# Designing a minibinder against the β-sheet of an Lrp/AsnC regulator

The target, an Lrp/AsnC family transcriptional regulator from Thermoprotei, presents a site made largely of β-strands, with nonpolar side chains bordered by charged ones. A binder must cover the nonpolar surface without stranding charges or backbone groups that water would otherwise satisfy. None of the binders described here has been made or assayed, and all structures and outcomes are computed.

Target sequence: MRPEETEPFIKIAAASFIVSTPSGGDKIVAYVILVVEVGREYEVLRKLLEMDVVSEAHVVYGEFDVITKLEVGNLEELEEAVMNIRRIPGVIRSSTLISA

Starting binder, 63 residues: ESPIDYEEVYKKLDEILKEYKATGEYEEYRSDNLVLVSFETEDGERYIAIFRDNGKVNVQELQ

Predicted complex (target, then binder):
Amino acid sequence: MRPEETEPFIKIAAASFIVSTPSGGDKIVAYVILVVEVGREYEVLRKLLEMDVVSEAHVVYGEFDVITKLEVGNLEELEEAVMNIRRIPGVIRSSTLISA
Amino acid sequence: ESPIDYEEVYKKLDEILKEYKATGEYEEYRSDNLVLVSFETEDGERYIAIFRDNGKVNVQELQ
Repeated sequence: MRPEETEPFIKIAAASFIVSTPSGGDKIVAYVILVVEVGREYEVLRKLLEMDVVSEAHVVYGEFDVITKLEVGNLEELEEAVMNIRRIPGVIRSSTLISA
Repeated sequence: ESPIDYEEVYKKLDEILKEYKATGEYEEYRSDNLVLVSFETEDGERYIAIFRDNGKVNVQELQ
């Protein structure tokens, strides 16, 4: 996955929301960075915020358009979440970054 | 495409954290060609820094 540089916007981030998180067990925390179709940034943002695994989502500027923080129970759930994100109408590319 | 130069990333990160008066621990996330760092400033503002494999970095506030 190789993102392309895009023109920056001044962005309003969809800051925080309350998400029910299962207690106990280790979680995998990741960011997924998205390039989306021009004009569909907030549409994609709203779809992301509907997903249970999404803890944050923000419209950003620069070469990427939207970033989202995910919390999942295992790598299989991460892969499923990424696939679902890529199926959101307007998503052109995604890059997944795992917590170091 | 070049591998990420983590020595350069951390050097630039140290400069960024000082410039923005970051407090506490930052969070770091990686892929093959990107590093994302999330940090908070003394004023309670949240920022991200995204480092590319070409040496560019983008720093912006999350609202």

Each mutant is built on and compared with the reference, the best design so far, initially the starting binder. Mutations are always in the binder, and target residues are identified as such.

## The polar rim

The first mutant has leucine in place of Glu1, threonine in place of Glu27, alanine in place of Val35 and histidine in place of Leu62. Glu1 has no lasting contact, while Glu27 forms a salt bridge with target Lys69, Val35 grazes target Leu97 and Leu62 rests on target His58. These mutations may render the binder far less potent, by prediction, than the reference. No reliable complex emerges. Threonine cannot keep the salt bridge, which is one possible cause.

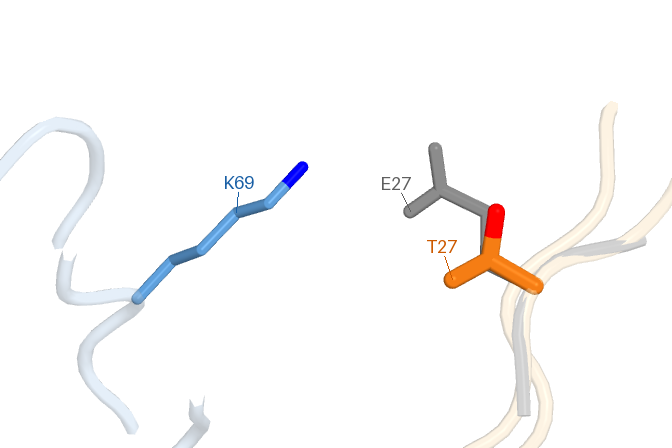
Threonine in place of Glu27 near target Lys69, overlaid on the earlier pose, with the old side chain gray, the new one orange and target residues blue. In every panel, a dashed line is a polar contact in that particular model; the description keeps to bonds found in a majority of the models.

Next come aspartate in place of Ser31, glutamine in place of Arg52, leucine in place of Gln60 and glycine in place of Leu62. Ser31 lies against target Leu97, Arg52 pairs with target Glu63, and Leu62 covers target His58. Gln60 contacts target Val60 and Tyr61, hydrogen-bonding to the latter's backbone. Owing to these mutations, the modelled complex weakens greatly. The binder shifts, losing that hydrogen bond and the salt bridges of positions 27 and 52, and glycine leaves target His58 nearly bare. Extra packing on target Leu97 apparently cannot compensate.

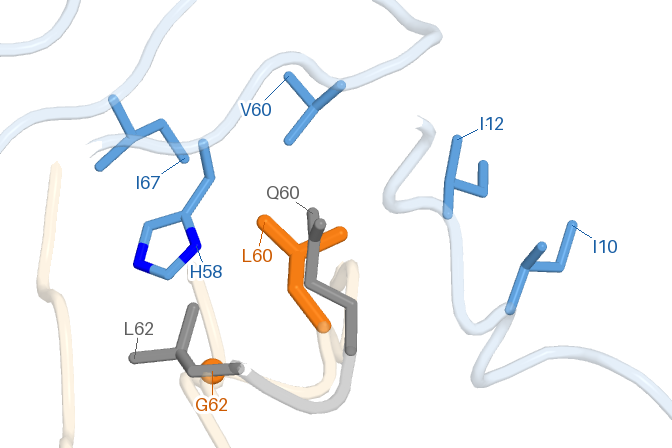
Leucine in place of Gln60 and glycine in place of Leu62 near target His58 and Val60, with the old binder overlaid on the new pose.

Another mutant has glutamine in place of Glu28, whose backbone pairs with target Ala100, and arginine in place of Asn58, which brushes target Tyr61. Relative to the reference, it is predicted to bind far worse. Gln28 keeps the pairing and Arg58 lightly touches target Glu63, so the contacts do not explain the loss.

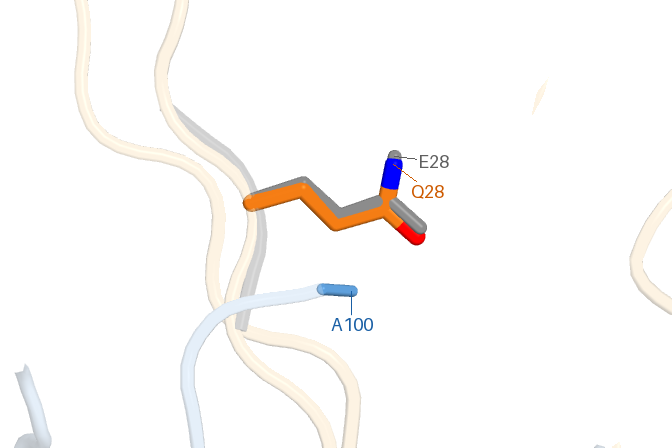
Glutamine in place of Glu28 beside target Ala100, with the old binder overlaid on the new pose.

## The loops and the sheet face

Two loop mutations put leucine in place of Asn33 and methionine in place of Gln63, neither of which steadily touches the target. Once they are in the sequence, predicted affinity is higher, and this mutant becomes the reference. The new side chains also lack stable contacts, but the neighbouring Leu34 now reaches target Leu97, suggesting an indirect effect.

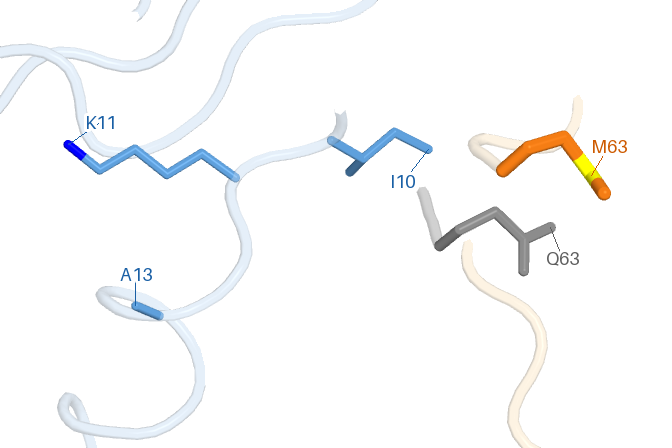
Methionine in place of Gln63, shown with target Ile10, Lys11 and Ala13.

The following mutant has phenylalanine in place of Ile50, which sits against target Phe64, and isoleucine in place of the unengaged Met63. Under this pair, interaction is predicted to be disfavoured. Phe50 reaches target Ile33, Phe64 and Ile67, but Leu36 loses target Ile33. The larger ring may displace its neighbour, so that a wider reach brings no better fit.

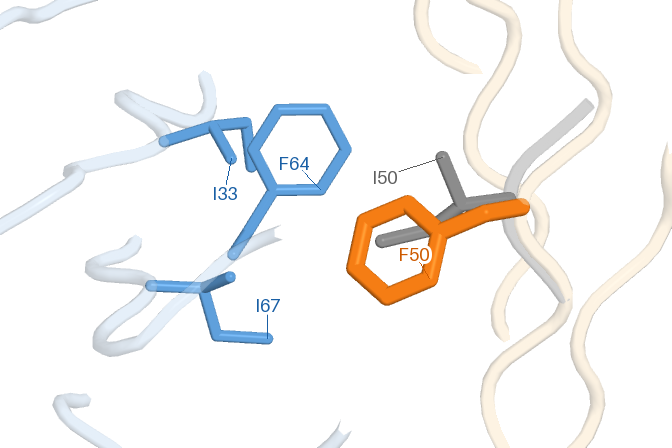
Phenylalanine in place of Ile50 among target Ile33, Phe64 and Ile67.

The reference next receives isoleucine in place of Leu34, leucine in place of both Asn58 and Gln60, and aspartate in place of Leu62. Leu34 spans target Phe64 and Leu97, while the others meet target His58, Val60 and Tyr61. In the model, this set may render the binder much less potent, and no dependable pose appears. Removing the Gln60 side chain's hydrogen bond and putting a charge where leucine packed could both contribute.

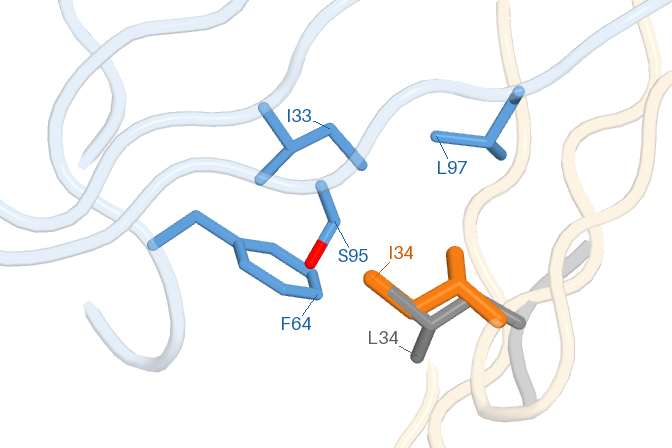
Isoleucine in place of Leu34 near target Phe64 and Leu97.

## The first strand

Binder Tyr29 nestles among target Val29, Ala30, Tyr31, Leu97, Ile98 and Ser99. One mutant has glutamine in place of Tyr29, arginine in place of Glu28, phenylalanine in place of Leu34 and proline in place of Arg46. Glu28 pairs with target Ala100, Leu34 meets target Phe64 and Leu97, and Arg46 forms a salt bridge with target Glu56. Owing to these changes, the computed complex weakens sharply and has no trustworthy arrangement. The lost ring is one suspect. Another is proline, which removes both the charge and a backbone hydrogen-bond donor within a strand.

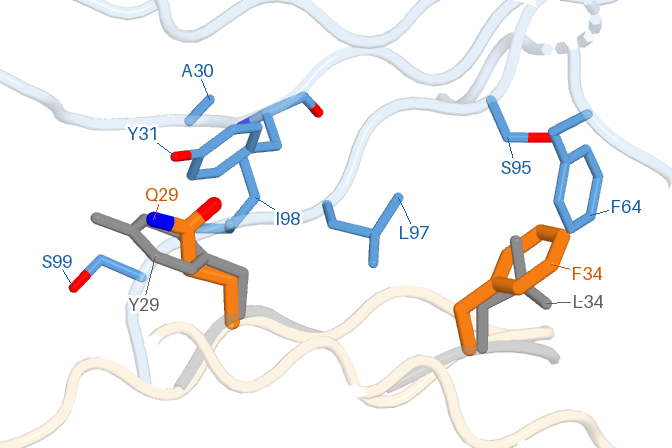
Glutamine in place of Tyr29 and phenylalanine in place of Leu34 near target Tyr31, Phe64 and Leu97, overlaid on the earlier pose.

Glutamate in place of Tyr29 alters the same pocket, here with asparagine in place of Ser31, which now only skims target Thr96 and Leu97. Relative to the reference, this mutant probably binds far worse, and the model cannot place it with confidence. Burying a carboxylate among mostly nonpolar groups is likely to be costly.

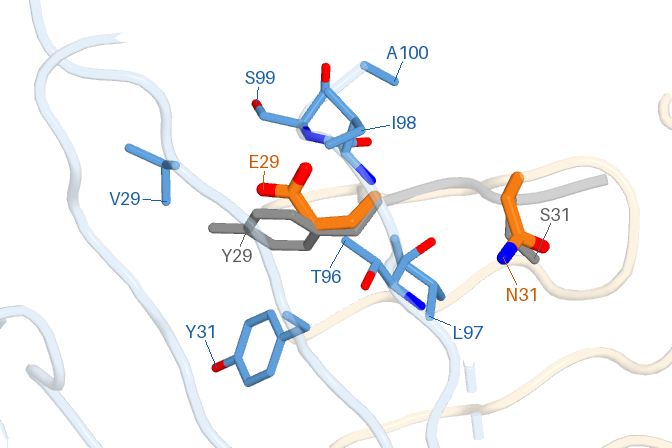
Glutamate in place of Tyr29 and asparagine in place of Ser31 near target Tyr31 and Leu97, overlaid on the earlier pose.

## The helix and the adjoining strands

The next mutant has tryptophan in place of Tyr20, tyrosine in place of Gln60, asparagine in place of Leu33 and glutamine in place of Met63, the latter pair restoring the original loops. Only Gln60 has steady contacts, with target Val60 and Tyr61. Once these mutations are present, affinity is expected to be higher, and the mutant becomes the reference.

Trp20 lies against target Phe9 and Lys11, and its helix neighbours Lys12 and Ile16 also gain target Phe9. Tyr60 gives up the hydrogen bond but packs against target Ile12, Val60 and Ile67. Ile48 gains target Tyr31, and the backbone of Gln63 hydrogen-bonds to target Ser16, while Asn33 stays free. The rings plausibly bury more nonpolar surface, although no single mutation can be credited.

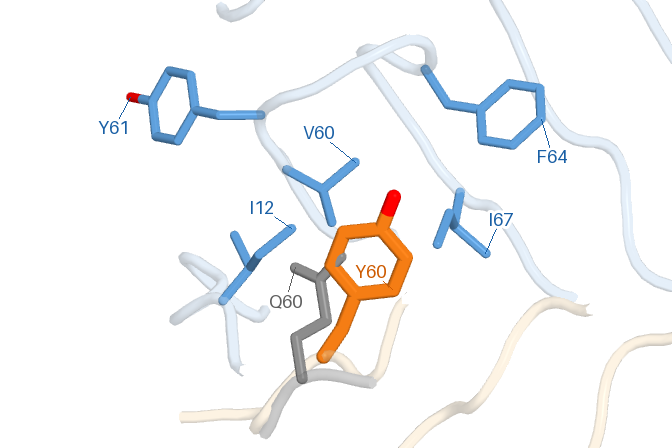
Tyrosine in place of Gln60 among target Ile12, Val60 and Ile67, with the old binder overlaid on the new pose.

This reference then takes phenylalanine in place of Ile16, glutamate in place of Tyr29, tyrosine in place of Arg46 and glutamine in place of Ile48. Ile16 touches target Phe9, Tyr29 fills its pocket, Arg46 pairs with target Glu56, and Ile48 covers target Tyr31 and Ile67. Under this combination, predicted interaction is strongly disfavoured, leaving no credible pose. Polar groups on the nonpolar face and the missing salt bridge are likely causes.

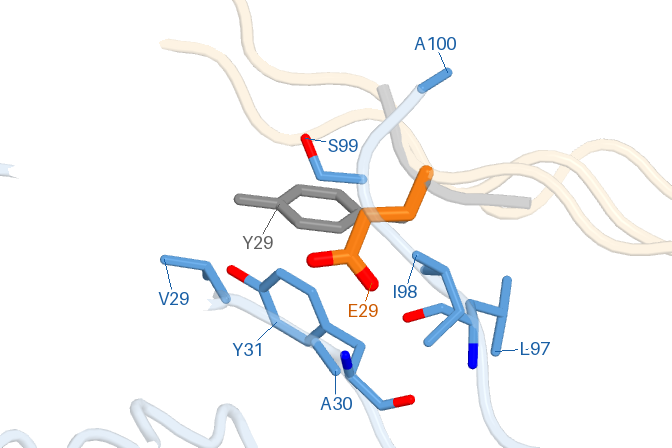
Glutamate in place of Tyr29 near target Val29, Tyr31 and Leu97, overlaid on the earlier pose.

Valine in place of Glu19, which grazes target Phe9, accompanies phenylalanine in place of Leu36, which rests on target Tyr31 and Ile33. The calculation suggests that these may render the binder far less potent, and it yields no reliable complex. The ring may crowd the interface, though valine also suits a helix poorly.

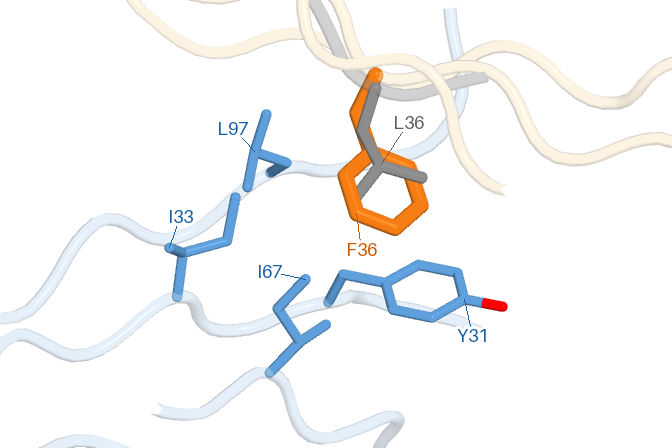
Phenylalanine in place of Leu36 near target Tyr31 and Ile33.

## The surface around target Tyr31 and Leu97

Histidine in place of the pocket residue Tyr29 is combined with alanine in place of Val35, which brushes target Leu97. Owing to this pair, the predicted complex weakens greatly. His29 keeps most contacts and hydrogen-bonds to the backbone of target Val29, but loses target Ala30, while Leu36 loses target Ile33. A smaller, more polar ring may fill the pocket less well, and alanine may destabilize its strand.

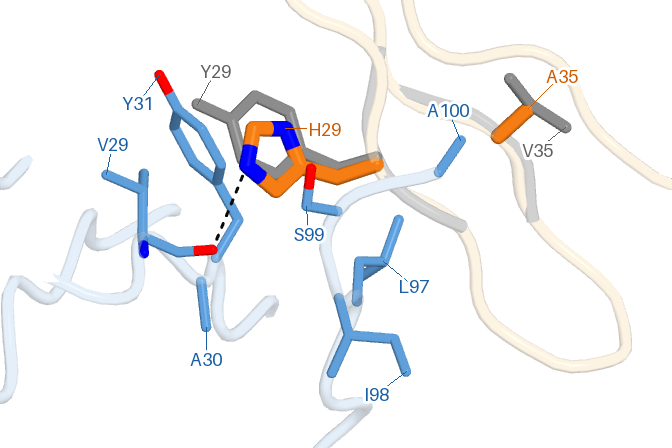
Histidine in place of Tyr29 and alanine in place of Val35 near target Val29, Tyr31 and Leu97.

Another mutant carries tyrosine in place of Glu19, asparagine in place of Glu28, threonine in place of Tyr29 and glycine in place of Gln63. The old residues respectively graze target Phe9, pair with target Ala100, fill the pocket and hydrogen-bond to target Ser16. Relative to the reference, it is expected to bind far worse. The binder shifts, positions 19 and 63 disengage, and the pairing with target Ala100 disappears. Thr29 misses target Val29 and Ala30, presumably because it is too short.

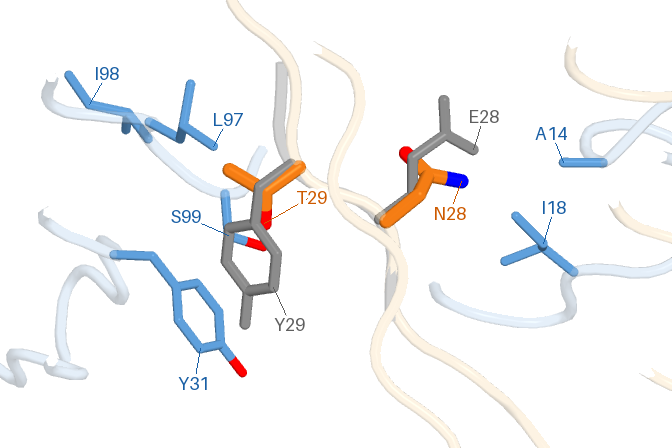
Threonine in place of Tyr29 and asparagine in place of Glu28 near target Tyr31, Leu97 and Ser99, with the old binder overlaid on the new pose.

Next are tryptophan in place of Ser31, which skims target Thr96 and Leu97, and alanine in place of Asn58, which now contacts target Ile12. Once both are introduced, computed affinity is much lower and the pose is uncertain. Tryptophan may not fit the loop, and alanine may give up useful packing.

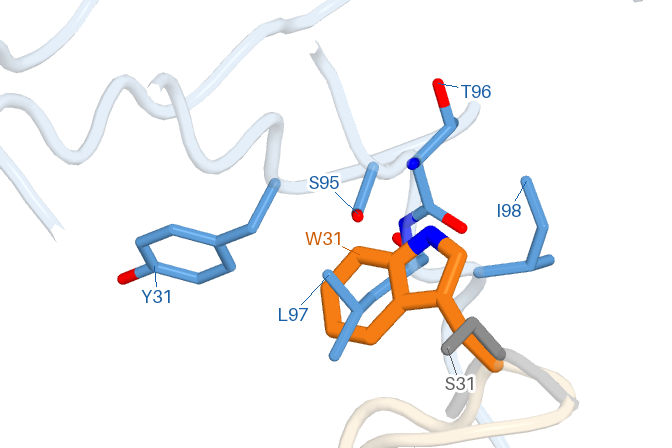
Tryptophan in place of Ser31 near target Thr96 and Leu97, overlaid on the earlier pose.

A further mutant has leucine in place of Ile16, tyrosine in place of Trp20, isoleucine in place of Tyr29 and histidine in place of Leu34. Ile16 and Trp20 share target Phe9, Tyr29 occupies its pocket, and Leu34 meets target Phe64. Under these mutations, modelled interaction is heavily disfavoured, with no convincing pose. Nonpolar character alone may not suffice at position 29, though the other changes confound this reading.

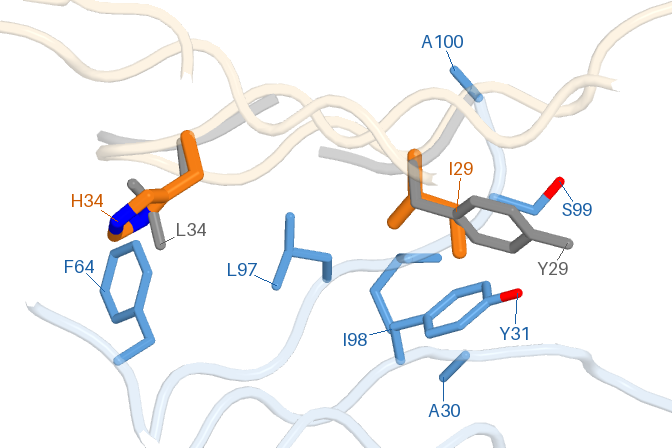
Isoleucine in place of Tyr29 and histidine in place of Leu34 near target Tyr31, Phe64 and Leu97, overlaid on the earlier pose.

Isoleucine in place of Lys12, which touches target Phe9, comes with tryptophan in place of Arg30, which lies on target Ala100 and pairs through its backbone with target Ile98. By prediction, these may render the binder far less potent. Both positions keep their contacts, but Glu28 stops packing on target Ala100 and Leu36 loses target Ile33. These small changes do not readily explain so large a drop.

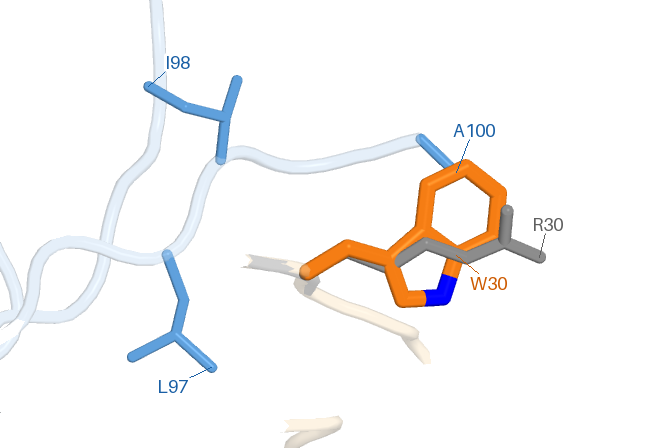
Tryptophan in place of Arg30 beside target Ile98 and Ala100.

Isoleucine in place of Tyr29 recurs, with leucine in place of Ser31, lysine in place of Leu36 and valine in place of Ile48. Tyr29, Leu36 and Ile48 all bear on target Tyr31, while Ser31 skims target Thr96 and Leu97. Owing to these mutations, the modelled complex weakens severely and lacks a dependable pose. Smaller side chains and a buried charge probably spoil the packing.

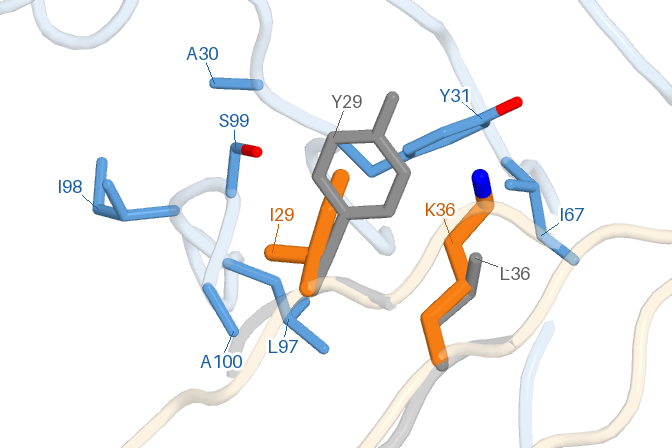
Isoleucine in place of Tyr29 and lysine in place of Leu36 near target Tyr31 and Leu97, overlaid on the earlier pose.

## What the target asks of a binder

The best design differs from the start only by tryptophan in place of Tyr20 and tyrosine in place of Gln60. Its interface is confidently modelled, and it is predicted to bind far better than the starting binder.

Final binder: ESPIDYEEVYKKLDEILKEWKATGEYEEYRSDNLVLVSFETEDGERYIAIFRDNGKVNVYELQ

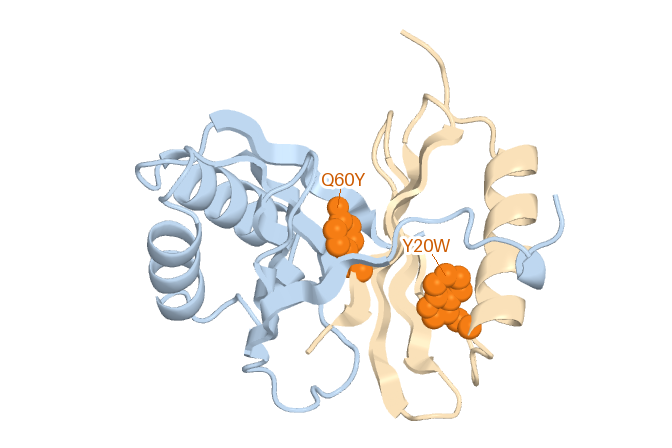
The final complex, with the target pale blue, the binder pale orange and side chains that differ from the start as orange spheres.

Because every mutant combines mutations, individual preferences remain inferences. The predictions favour backbone pairing at both edges of the binder's sheet: Glu28 and Arg30 with target Ala100 and Ile98, and Val59 and Glu61 with target Ile10, Ile12 and Ala14. Between them, they favour aliphatic Leu34, Leu36, Ile48 and Ile50 over target Tyr31, Ile33, Phe64 and Ile67, with Leu62 on target His58.

Large aromatic side chains appear to suit position 29 in its pocket, position 20 against target Phe9 and Lys11, and position 60 against target Ile12, Val60 and Ile67. At the rim, binder Arg46, Arg52 and Glu61 complement target Glu56, Glu63 and Lys11.

The predictions argue against replacing Tyr29, enlarging Ser31, placing phenylalanine at 34, 36 or 50, removing the arginine salt bridges, or putting polar groups on the nonpolar face.